The target is the endoribonuclease YbeY from Mycoplasma, or possibly one domain of it.

Target sequence: MHLSILNPLSYPLPPTLYDRLEVIYAHLKERFLIPDCEVELAIVHEEEIRRLNATYRNQDKVTDVLSFPVKTESHESFLGAIYFCYSEVINRNEDFLSGFCYLFIHSFLHLLGYEHSEEMFSLQDEIFSKFF

Starting minibinder: NKEILKELEQIYVLLEVVLEVHIAQLEKLFKELEEAIKNGDSSKEEVEKAMKKFFRHAKLMLKRLAIIQEEYEEVVEEAKKQ

The predicted pose of the binder on its target:
């Protein structure tokens, strides 16, 4: 199934990023038995993610990723959106590709309803290790 | 009432960002379509590909807005119970 990836400001991305995300996404759909799910990924401006962080988390600052799960009864299995800040992903990771993919896995688990816990962190590390 | 206002503000800010991101993406795709048409060297297939990309994205934006509308309706229904 498709991953909706928006990069409106044309931030430079590793050429293999989309293919790596699709392989990880296929694994996640199989593992959690959600073959028809949809997720929106976007690489947003620092100001956009700052506004979201301030409003949702009361932290008026940039962050690397935010997740927005939905629980609506829509006619499709839209899990939610994951918004990345390009500069923070670069600043917080030695390797952009692995860092972006790690954050994607982390955020996907949030869309499934996981909260920060040893269970969640062990699960995301296990999944990440399959691809890196 | 403060909780309702906070929830409405959150949905409003999310709507703003969704609109900003999706409109910027549409503008990018429309510019690509425009360039494919204007250059004259582009094949019919290249123009059709750019056009399908644009309309596919417009459809995704409408879907996302409908989902946000559902979230807004849930906050309103919650408010009616108070």
């Amino acid at each position: 199934m498709h991953l909706s990836i928006l990069n409106p400001l044309s931030y430079p991305l590793p050429p293999t990023l989309y293919d790596r995300l699709e392989v990880i996404y296929a694994h996640l759909k199989e593992r959690f038995l959600i073959p028809d799910c949809e997720v929106e990924l976007a690489i947003v401006h620092e100001e956009e993610i700052r506004r979201l962080n301030a409003t949702y988390r009361n932290q008026d600052k940039v962050t690397d990723v935010l997740s927005f799960p939905v629980k609506t009864e829509s006619h499709e299995s839209f899990l939610g959106a994951i918004y990345f800040c390009y500069s923070e992903v670069i600043n917080r990771n030695e390797d952009f590709l692995s860092g972006f993919c790690y954050l994607f896995i982390h955020s996907f688990l949030h869309l499934l309803g996981y909260e920060h816990s040893e269970e969640m962190f062990s699960l995301q590390d296990e999944i990440f290790s399959k691809f890196f | 009432n403060k909780e309702i206002l906070k929830e409405l503000e959150q949905i409003y800010v999310l709507l703003e960002v969704v609109l900003e991101v999706h409109i910027a993406q549409l503008e990018k795709l429309f510019k690509e379509l425009e360039e494919a048409i204007k250059n004259g060297d582009s094949s019919k297939e290249e123009v059709e590909k750019a056009m399908k990309k644009f309309f596919r994205h417009a459809k995704l934006m409408l879907k996302r807005l409908a989902i946000i509308q559902e979230e807004y309706e849930e906050v309103v229904e919650e408010a009616k119970k108070q």

The structures and binding effects described here may be plausible, but all are computed and none has been measured.

What happens if the binder takes Q10D and Q25H in its first helix and E71R in its second?

Result: The set is computed to be strongly unfavorable. Q10 lay against target T55 and Y56 and hydrogen-bonded to the Y56 backbone, while the shorter, charged D10 holds neither. H25 keeps target L6 but gives up P8 and a hydrogen bond to the N7 backbone. R71 reaches target K71 and T72, but the binder shifts, perhaps because its first helix has loosened. The starting sequence remains the working design.

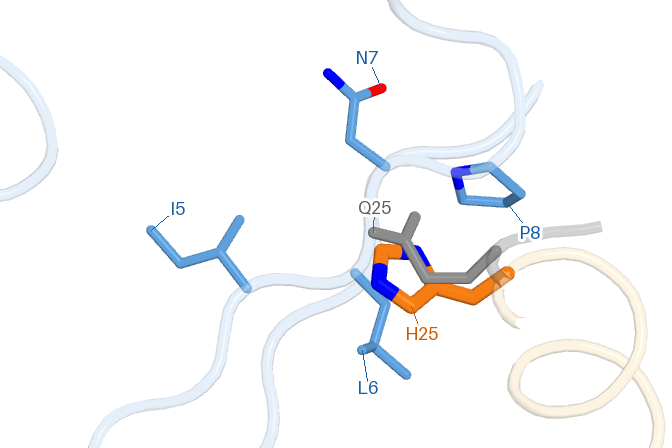
Q25H near target L6, N7 and P8, with the old side chain gray, the new one orange and target residues blue. The close-ups each come from a single predicted structure, whose polar contacts are dashed; the text counts only contacts that most of the models share.

How does the first-helix mutation E20D fare with R56L and R64L in the second helix?

Result: The calculation disfavors them. D20 loses the salt bridge to target R51 yet stays near the like charge of E48. L64 still rests against target E40 and F78, but leucine cannot replace arginine's salt bridge to E40 or hydrogen bond to Y83. Position 56 has no lasting contact either way, so the lost polar pairings are the likelier cause.

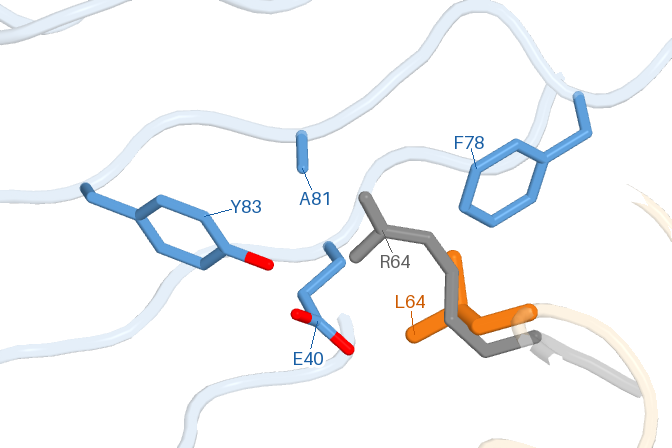
R64L with target E40, F78, A81 and Y83.

What about H22I and K28H in the first helix, plus H57Y in the second?

Result: They are predicted to weaken binding greatly. I22 gives up histidine's contact with target L6 and its hydrogen bond to E40. K28's hydrogen bonds to the target's N7 backbone and S10 also go. The binder adopts a different pose, with H28 against target L9 and H45, and Y57 against P8.

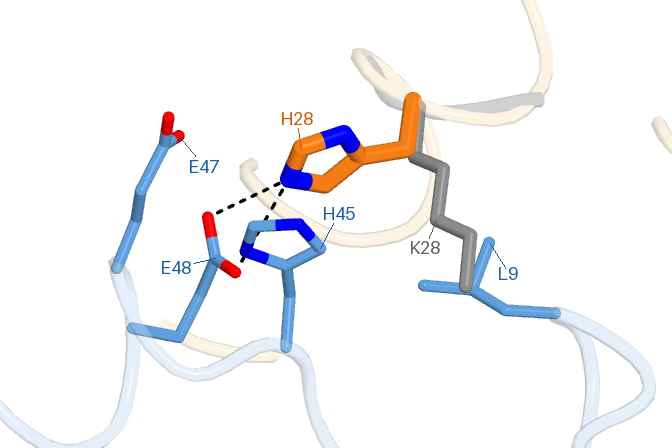
K28H with target L9, H45, E47 and E48, the old binder laid onto the new pose.

Can the first helix take K6I and the charge reversal E20R?

Result: This pair is heavily disfavored by the calculation. R20 forms a salt bridge with target E48 but now faces the like charge of R51, exchanging one repulsion for another. I6 loses only a faint touch on target N58. The binder also slips, and its Q10 leaves target T55 and Y56.

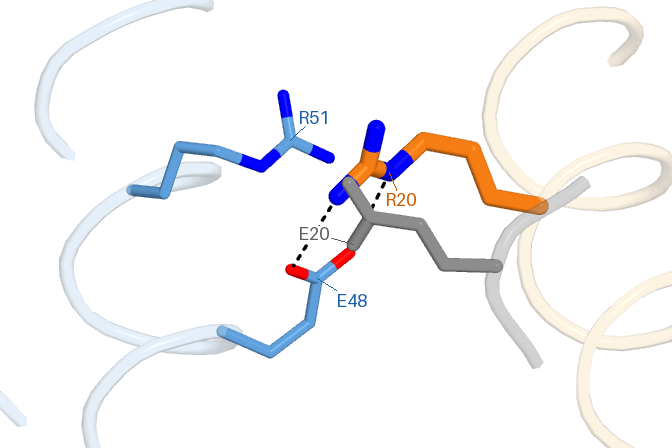
E20R beside target E48 and R51.

Suppose the reversals are E16R in the first helix and E70K in the second, with R56Q alongside?

Result: The effect is computed to be very unfavorable. E16's salt bridge with target R51 becomes a meeting of positive charges, and binder Q10 loses its hydrogen bond to the target's Y56 backbone. Q56 stays clear and K70 only grazes the target, so repulsion at position 16 is the leading suspect.

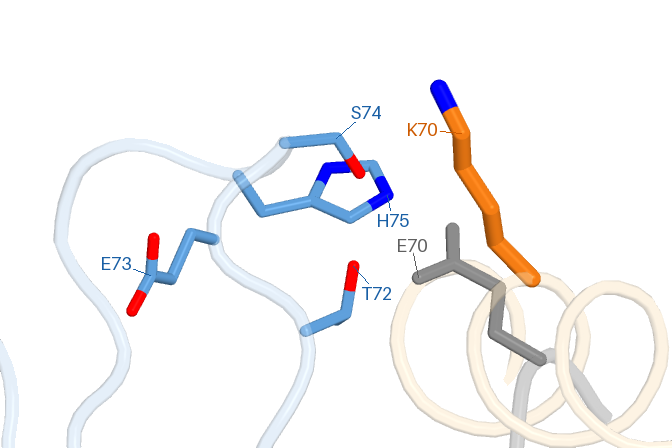
E70K beside target T72, E73, S74 and H75.

What follows from L14M and H22K in the first helix, with F54Y in the second?

Result: Binding is predicted to weaken sharply. The variant cannot be placed on the target with confidence, so its contacts are unknown. Previously, L14 sat among target L52, Y56 and F68, H22 engaged L6 and E40, and F54 had no stable partner. This round alone cannot say which mutation matters.

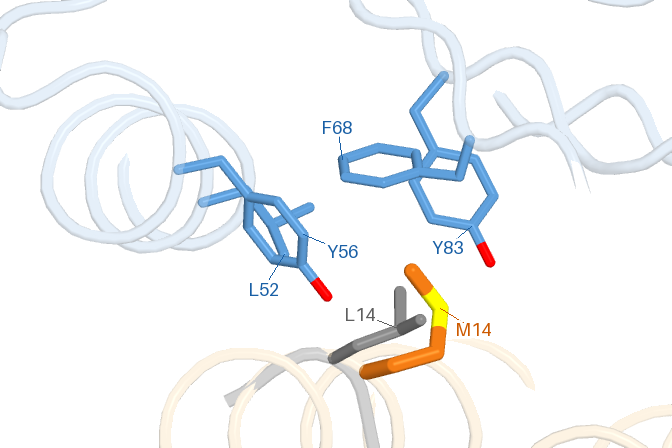
L14M with target L52, Y56, F68 and Y83, the variant laid onto the earlier design's pose.

How do lysines fare, as E20K in the first helix and E71K in the second?

Result: The calculation disfavors the pair. K20 touches target E48 but replaces the salt bridge to R51 with a like-charge encounter. K71 settles against target V70 and T72, while binder V13 and L14 both lose target L52. Every replacement for E20 has broken its R51 pairing, which suggests that pairing is useful.

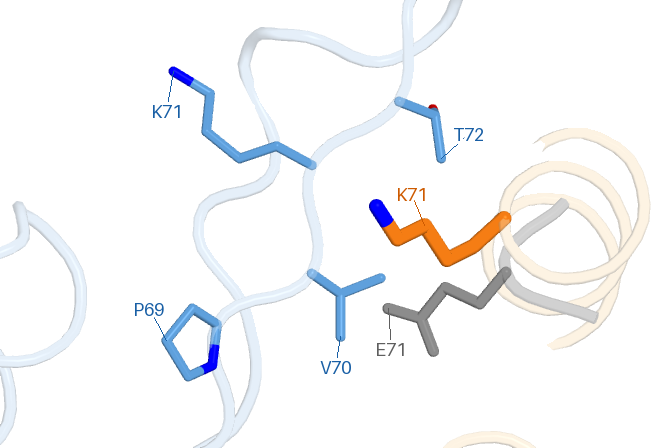
E71K with target P69, V70, K71 and T72.

What do tyrosines in the first helix, E9Y and L14Y, do?

Result: Predicted binding is essentially unchanged. Y9 rests on target T55, which E9 only brushed. Y14 keeps target Y56 and F68 and exchanges L52 for Y83, so this hydrophobic patch apparently accepts a ring. The working design is still the starting one.

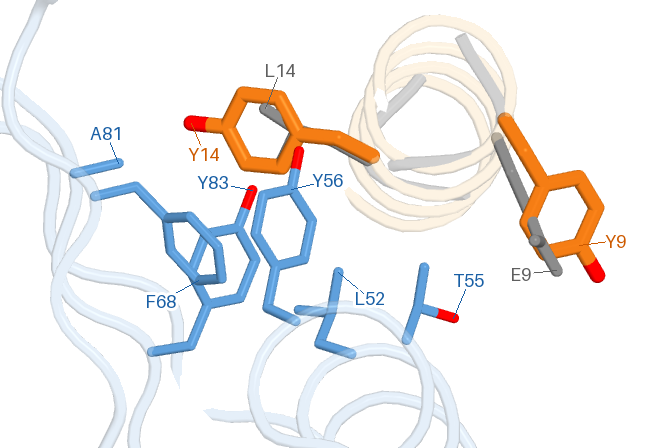
L14Y and E9Y with target L52, T55, Y56, F68 and Y83.

And if the first helix takes L14M with Q25N?

Result: The pair is predicted to strengthen binding, and both mutations enter the working design. M14 retains target L52, Y56 and F68, where its flexible, nonpolar chain may fit well. N25 keeps target L6 and P8 without the N7 hydrogen bond. Elsewhere, binder L60 meets target E40 and binder K63 hydrogen-bonds to S77. Neither mutation can be credited alone, but L14M by itself now seems an unlikely cause of the earlier lost pose.

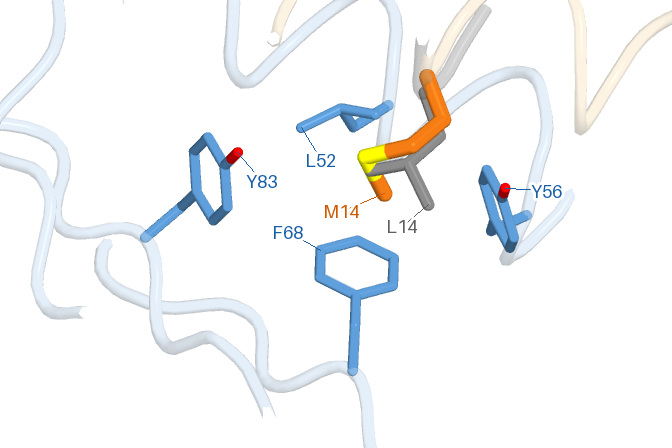
L14M among target L52, Y56, F68 and Y83.

What comes of K28Y in the first helix and E70H in the second?

Result: The calculation is indifferent. Y28 loses the hydrogen bond to the target's N7 backbone and only skims P8 and S10. H70 drops the hydrogen bonds E70 had been making to target T72, S74 and H75. These bonds seem dispensable here, though neither mutation is kept.

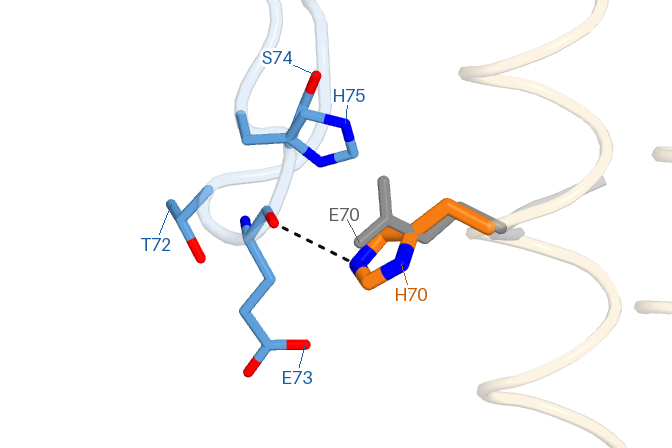
E70H near target T72, E73, S74 and H75.

How does the second helix respond to I67Y and E71Y?

Result: These mutations are computed to be unfavorable. Y67 keeps target F78 and trades H75 for V70, while Y71 finds no lasting partner. Binder L60 and K63 lose target E40 and S77, respectively, so the added bulk may unsettle this helix.

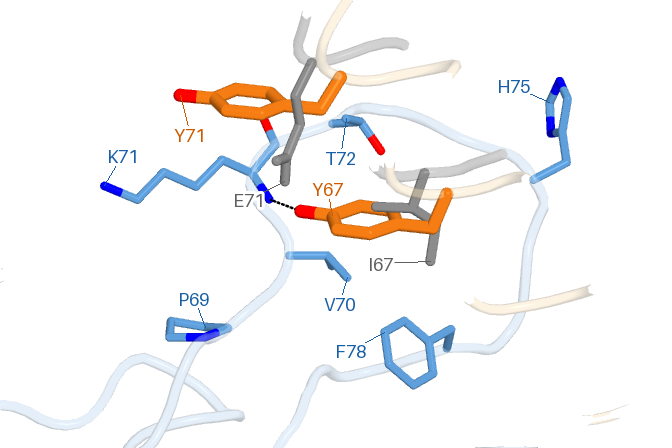
I67Y and E71Y with target V70, K71, T72, H75 and F78.

What about A66K, E70S and E71D in the same helix?

Result: The calculation favors this set, and all three join the working design. K66 reaches target E76, whereas alanine only brushed H75. A positive charge could suit that acidic neighbor, although no salt bridge appears. S70 relinquishes the hydrogen bonds to target T72, S74 and H75, and D71 just grazes target K71. The new E76 contact is a plausible contributor, but it was not tested alone.

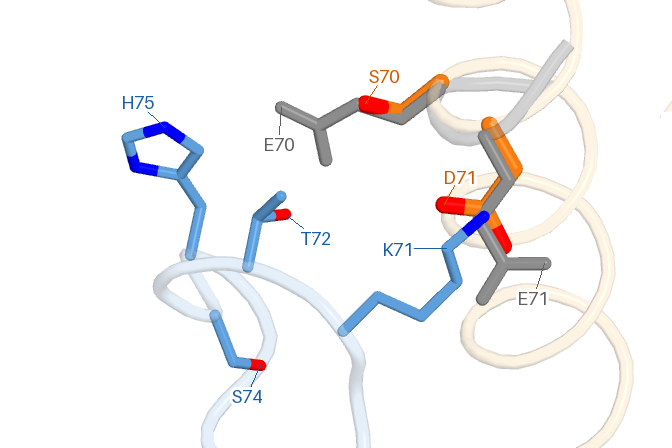
E70S and E71D near target K71, T72, S74 and H75.

Do N1S and K2E at the binder's N-terminus matter, together with F54Y in the second helix?

Result: The computed effect is neutral, and none is kept. These positions make no sustained target contact before or after. With F54Y tolerated here, suspicion for the earlier lost pose leans toward H22K.

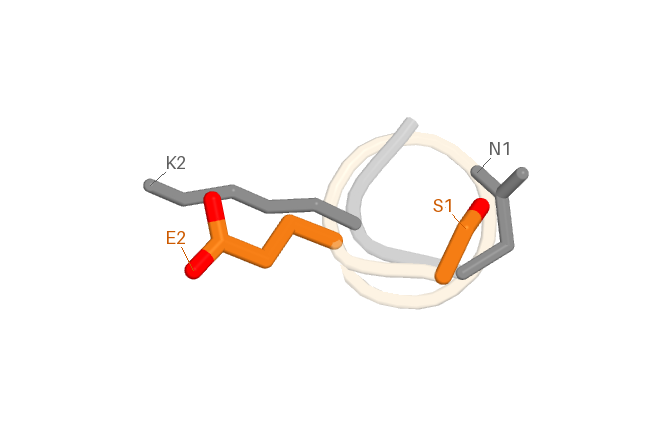
N1S and K2E, with no target residue close enough to draw.

What if F54Y comes with A58V in its own helix and Y12K in the first?

Result: Predicted binding hardly moves, and the working design stands. None of these side chains engages the target, and binder E9's loss of target T55 has no evident cost.

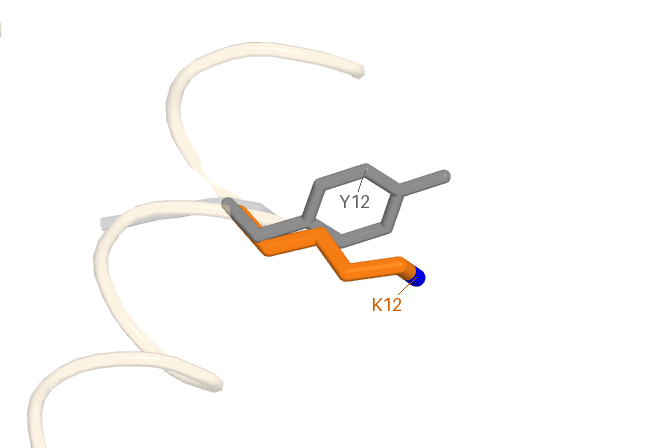
Y12K, with no target residue near enough to show.

How about N1S and S42Y in the binder's loops, with A50K in the second helix?

Result: The calculation shows no real preference, so they are set aside. All remain off the interface. New hydrogen bonds from binder K6 to target N58, and from Q10 to the T55 backbone, bring no clear gain.

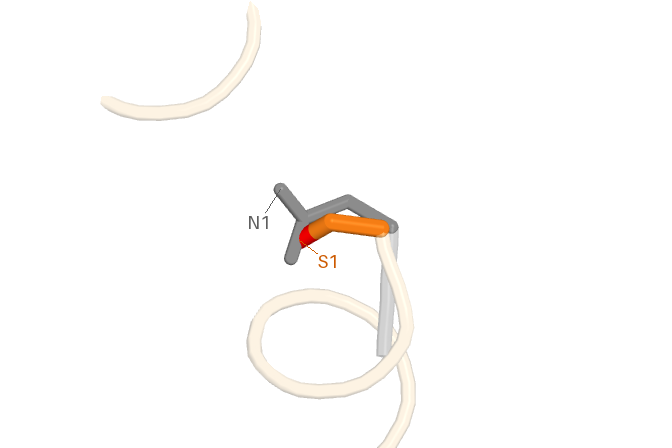
N1S, with no target residue in drawing range.

What is the effect of I11T and N25A in the first helix, with K63L in the second?

Result: They are predicted to weaken binding. L63 still touches target E38 and F78 but forfeits lysine's salt bridge to E38 and hydrogen bond to the E76 backbone. Binder L60 loses target E38 and F78 as well. A25 only skims target L6, and position 11 remains marginal at Y56. Removing a positive charge from this acidic patch may explain much of the decline.

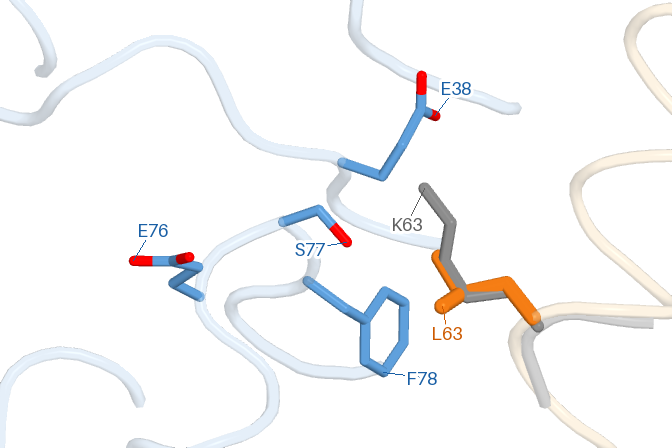
K63L with target E38, E76, S77 and F78.

Does V17I in the first helix, paired with the loop mutation D41K, change anything?

Result: The pair is computed to be about neutral and is not kept. I17 retains target L52 and Y83, and with its extra carbon also reaches E48. Position 41 stays off the interface.

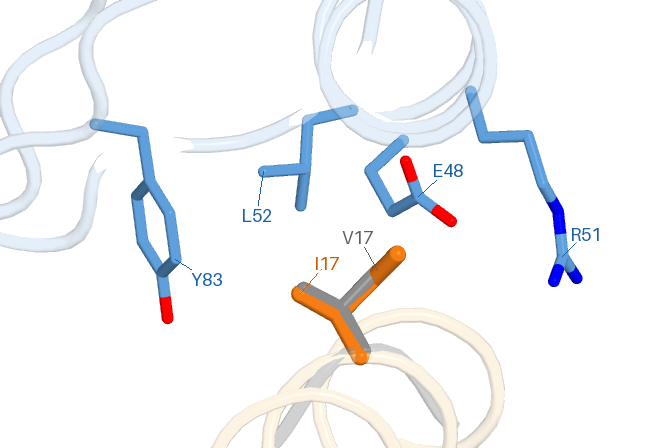
V17I with target E48, R51, L52 and Y83.

And when V17I comes with L62I in the second helix?

Result: Predicted binding again stays level, leaving the working design as it is. I17 makes the same contacts, and position 62 has no stable target partner. Valine and isoleucine appear interchangeable at position 17.

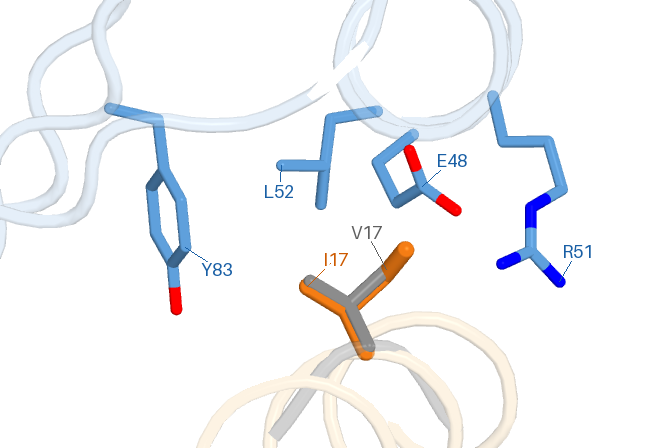
V17I, from the variant carrying L62I, beside target E48, R51, L52 and Y83.

What do I11A and K28L do in the first helix?

Result: They are strongly disfavored by the calculation. L28 touches target L9 but cannot make lysine's hydrogen bonds to the N7 backbone and S10. A11 loses a slight contact with target Y56, the binder moves, and its Q10 lets go of T55 and the Y56 backbone. Since tyrosine was tolerated at position 28, lost hydrogen bonds alone probably do not explain this.

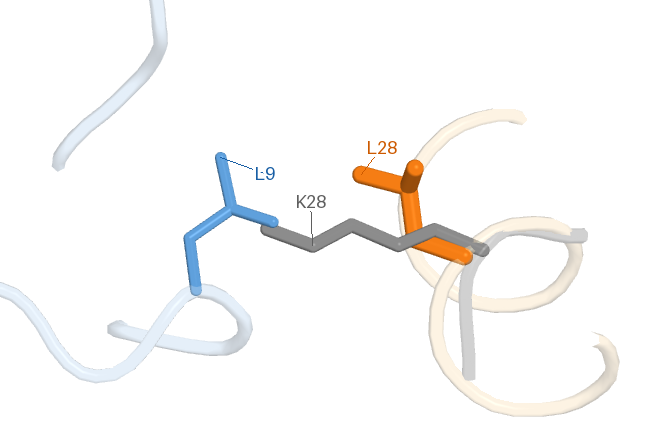
K28L near target L9, the old binder laid onto the new pose.

The best design overall carries L14M, Q25N, A66K, E70S and E71D. It is predicted to bind better than the start, and its interface is modelled with confidence.

Final sequence: NKEILKELEQIYVMLEVVLEVHIANLEKLFKELEEAIKNGDSSKEEVEKAMKKFFRHAKLMLKRLKIIQSDYEEVVEEAKKQ

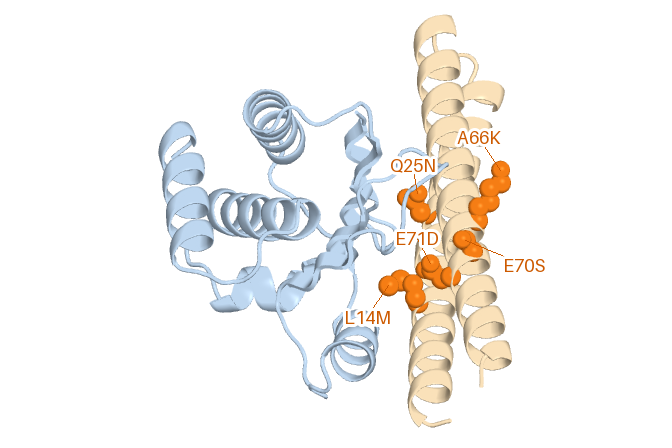
The whole final complex, target pale blue and binder pale orange, with side chains that differ from the start as orange spheres.

What, then, does this target want? Because the mutations came in groups, these preferences are inferences. Along the binder's first helix, the predictions favor a sizable hydrophobic residue at 14 against target Y56 and F68, and valine or isoleucine at 17 against L52 and Y83. They favor Q10 at the target's Y56 backbone, and glutamates at 16 and 20 facing R51. Toward the target's N-terminus, they favor H22 at L6 and E40, an amide at 25, and lysine or tyrosine at 28.

On the second helix, the predictions favor the binder's positively charged K63, R64 and K66 facing target E38, E40 and E76, with L60 and I67 against F78. Hydrogen bonds from binder position 70 seem optional, and changes away from the interface offer little. The predictions argue against positive charges opposite target R51, leucine in place of binder K63 or R64, and combinations that pull Q10 off the target.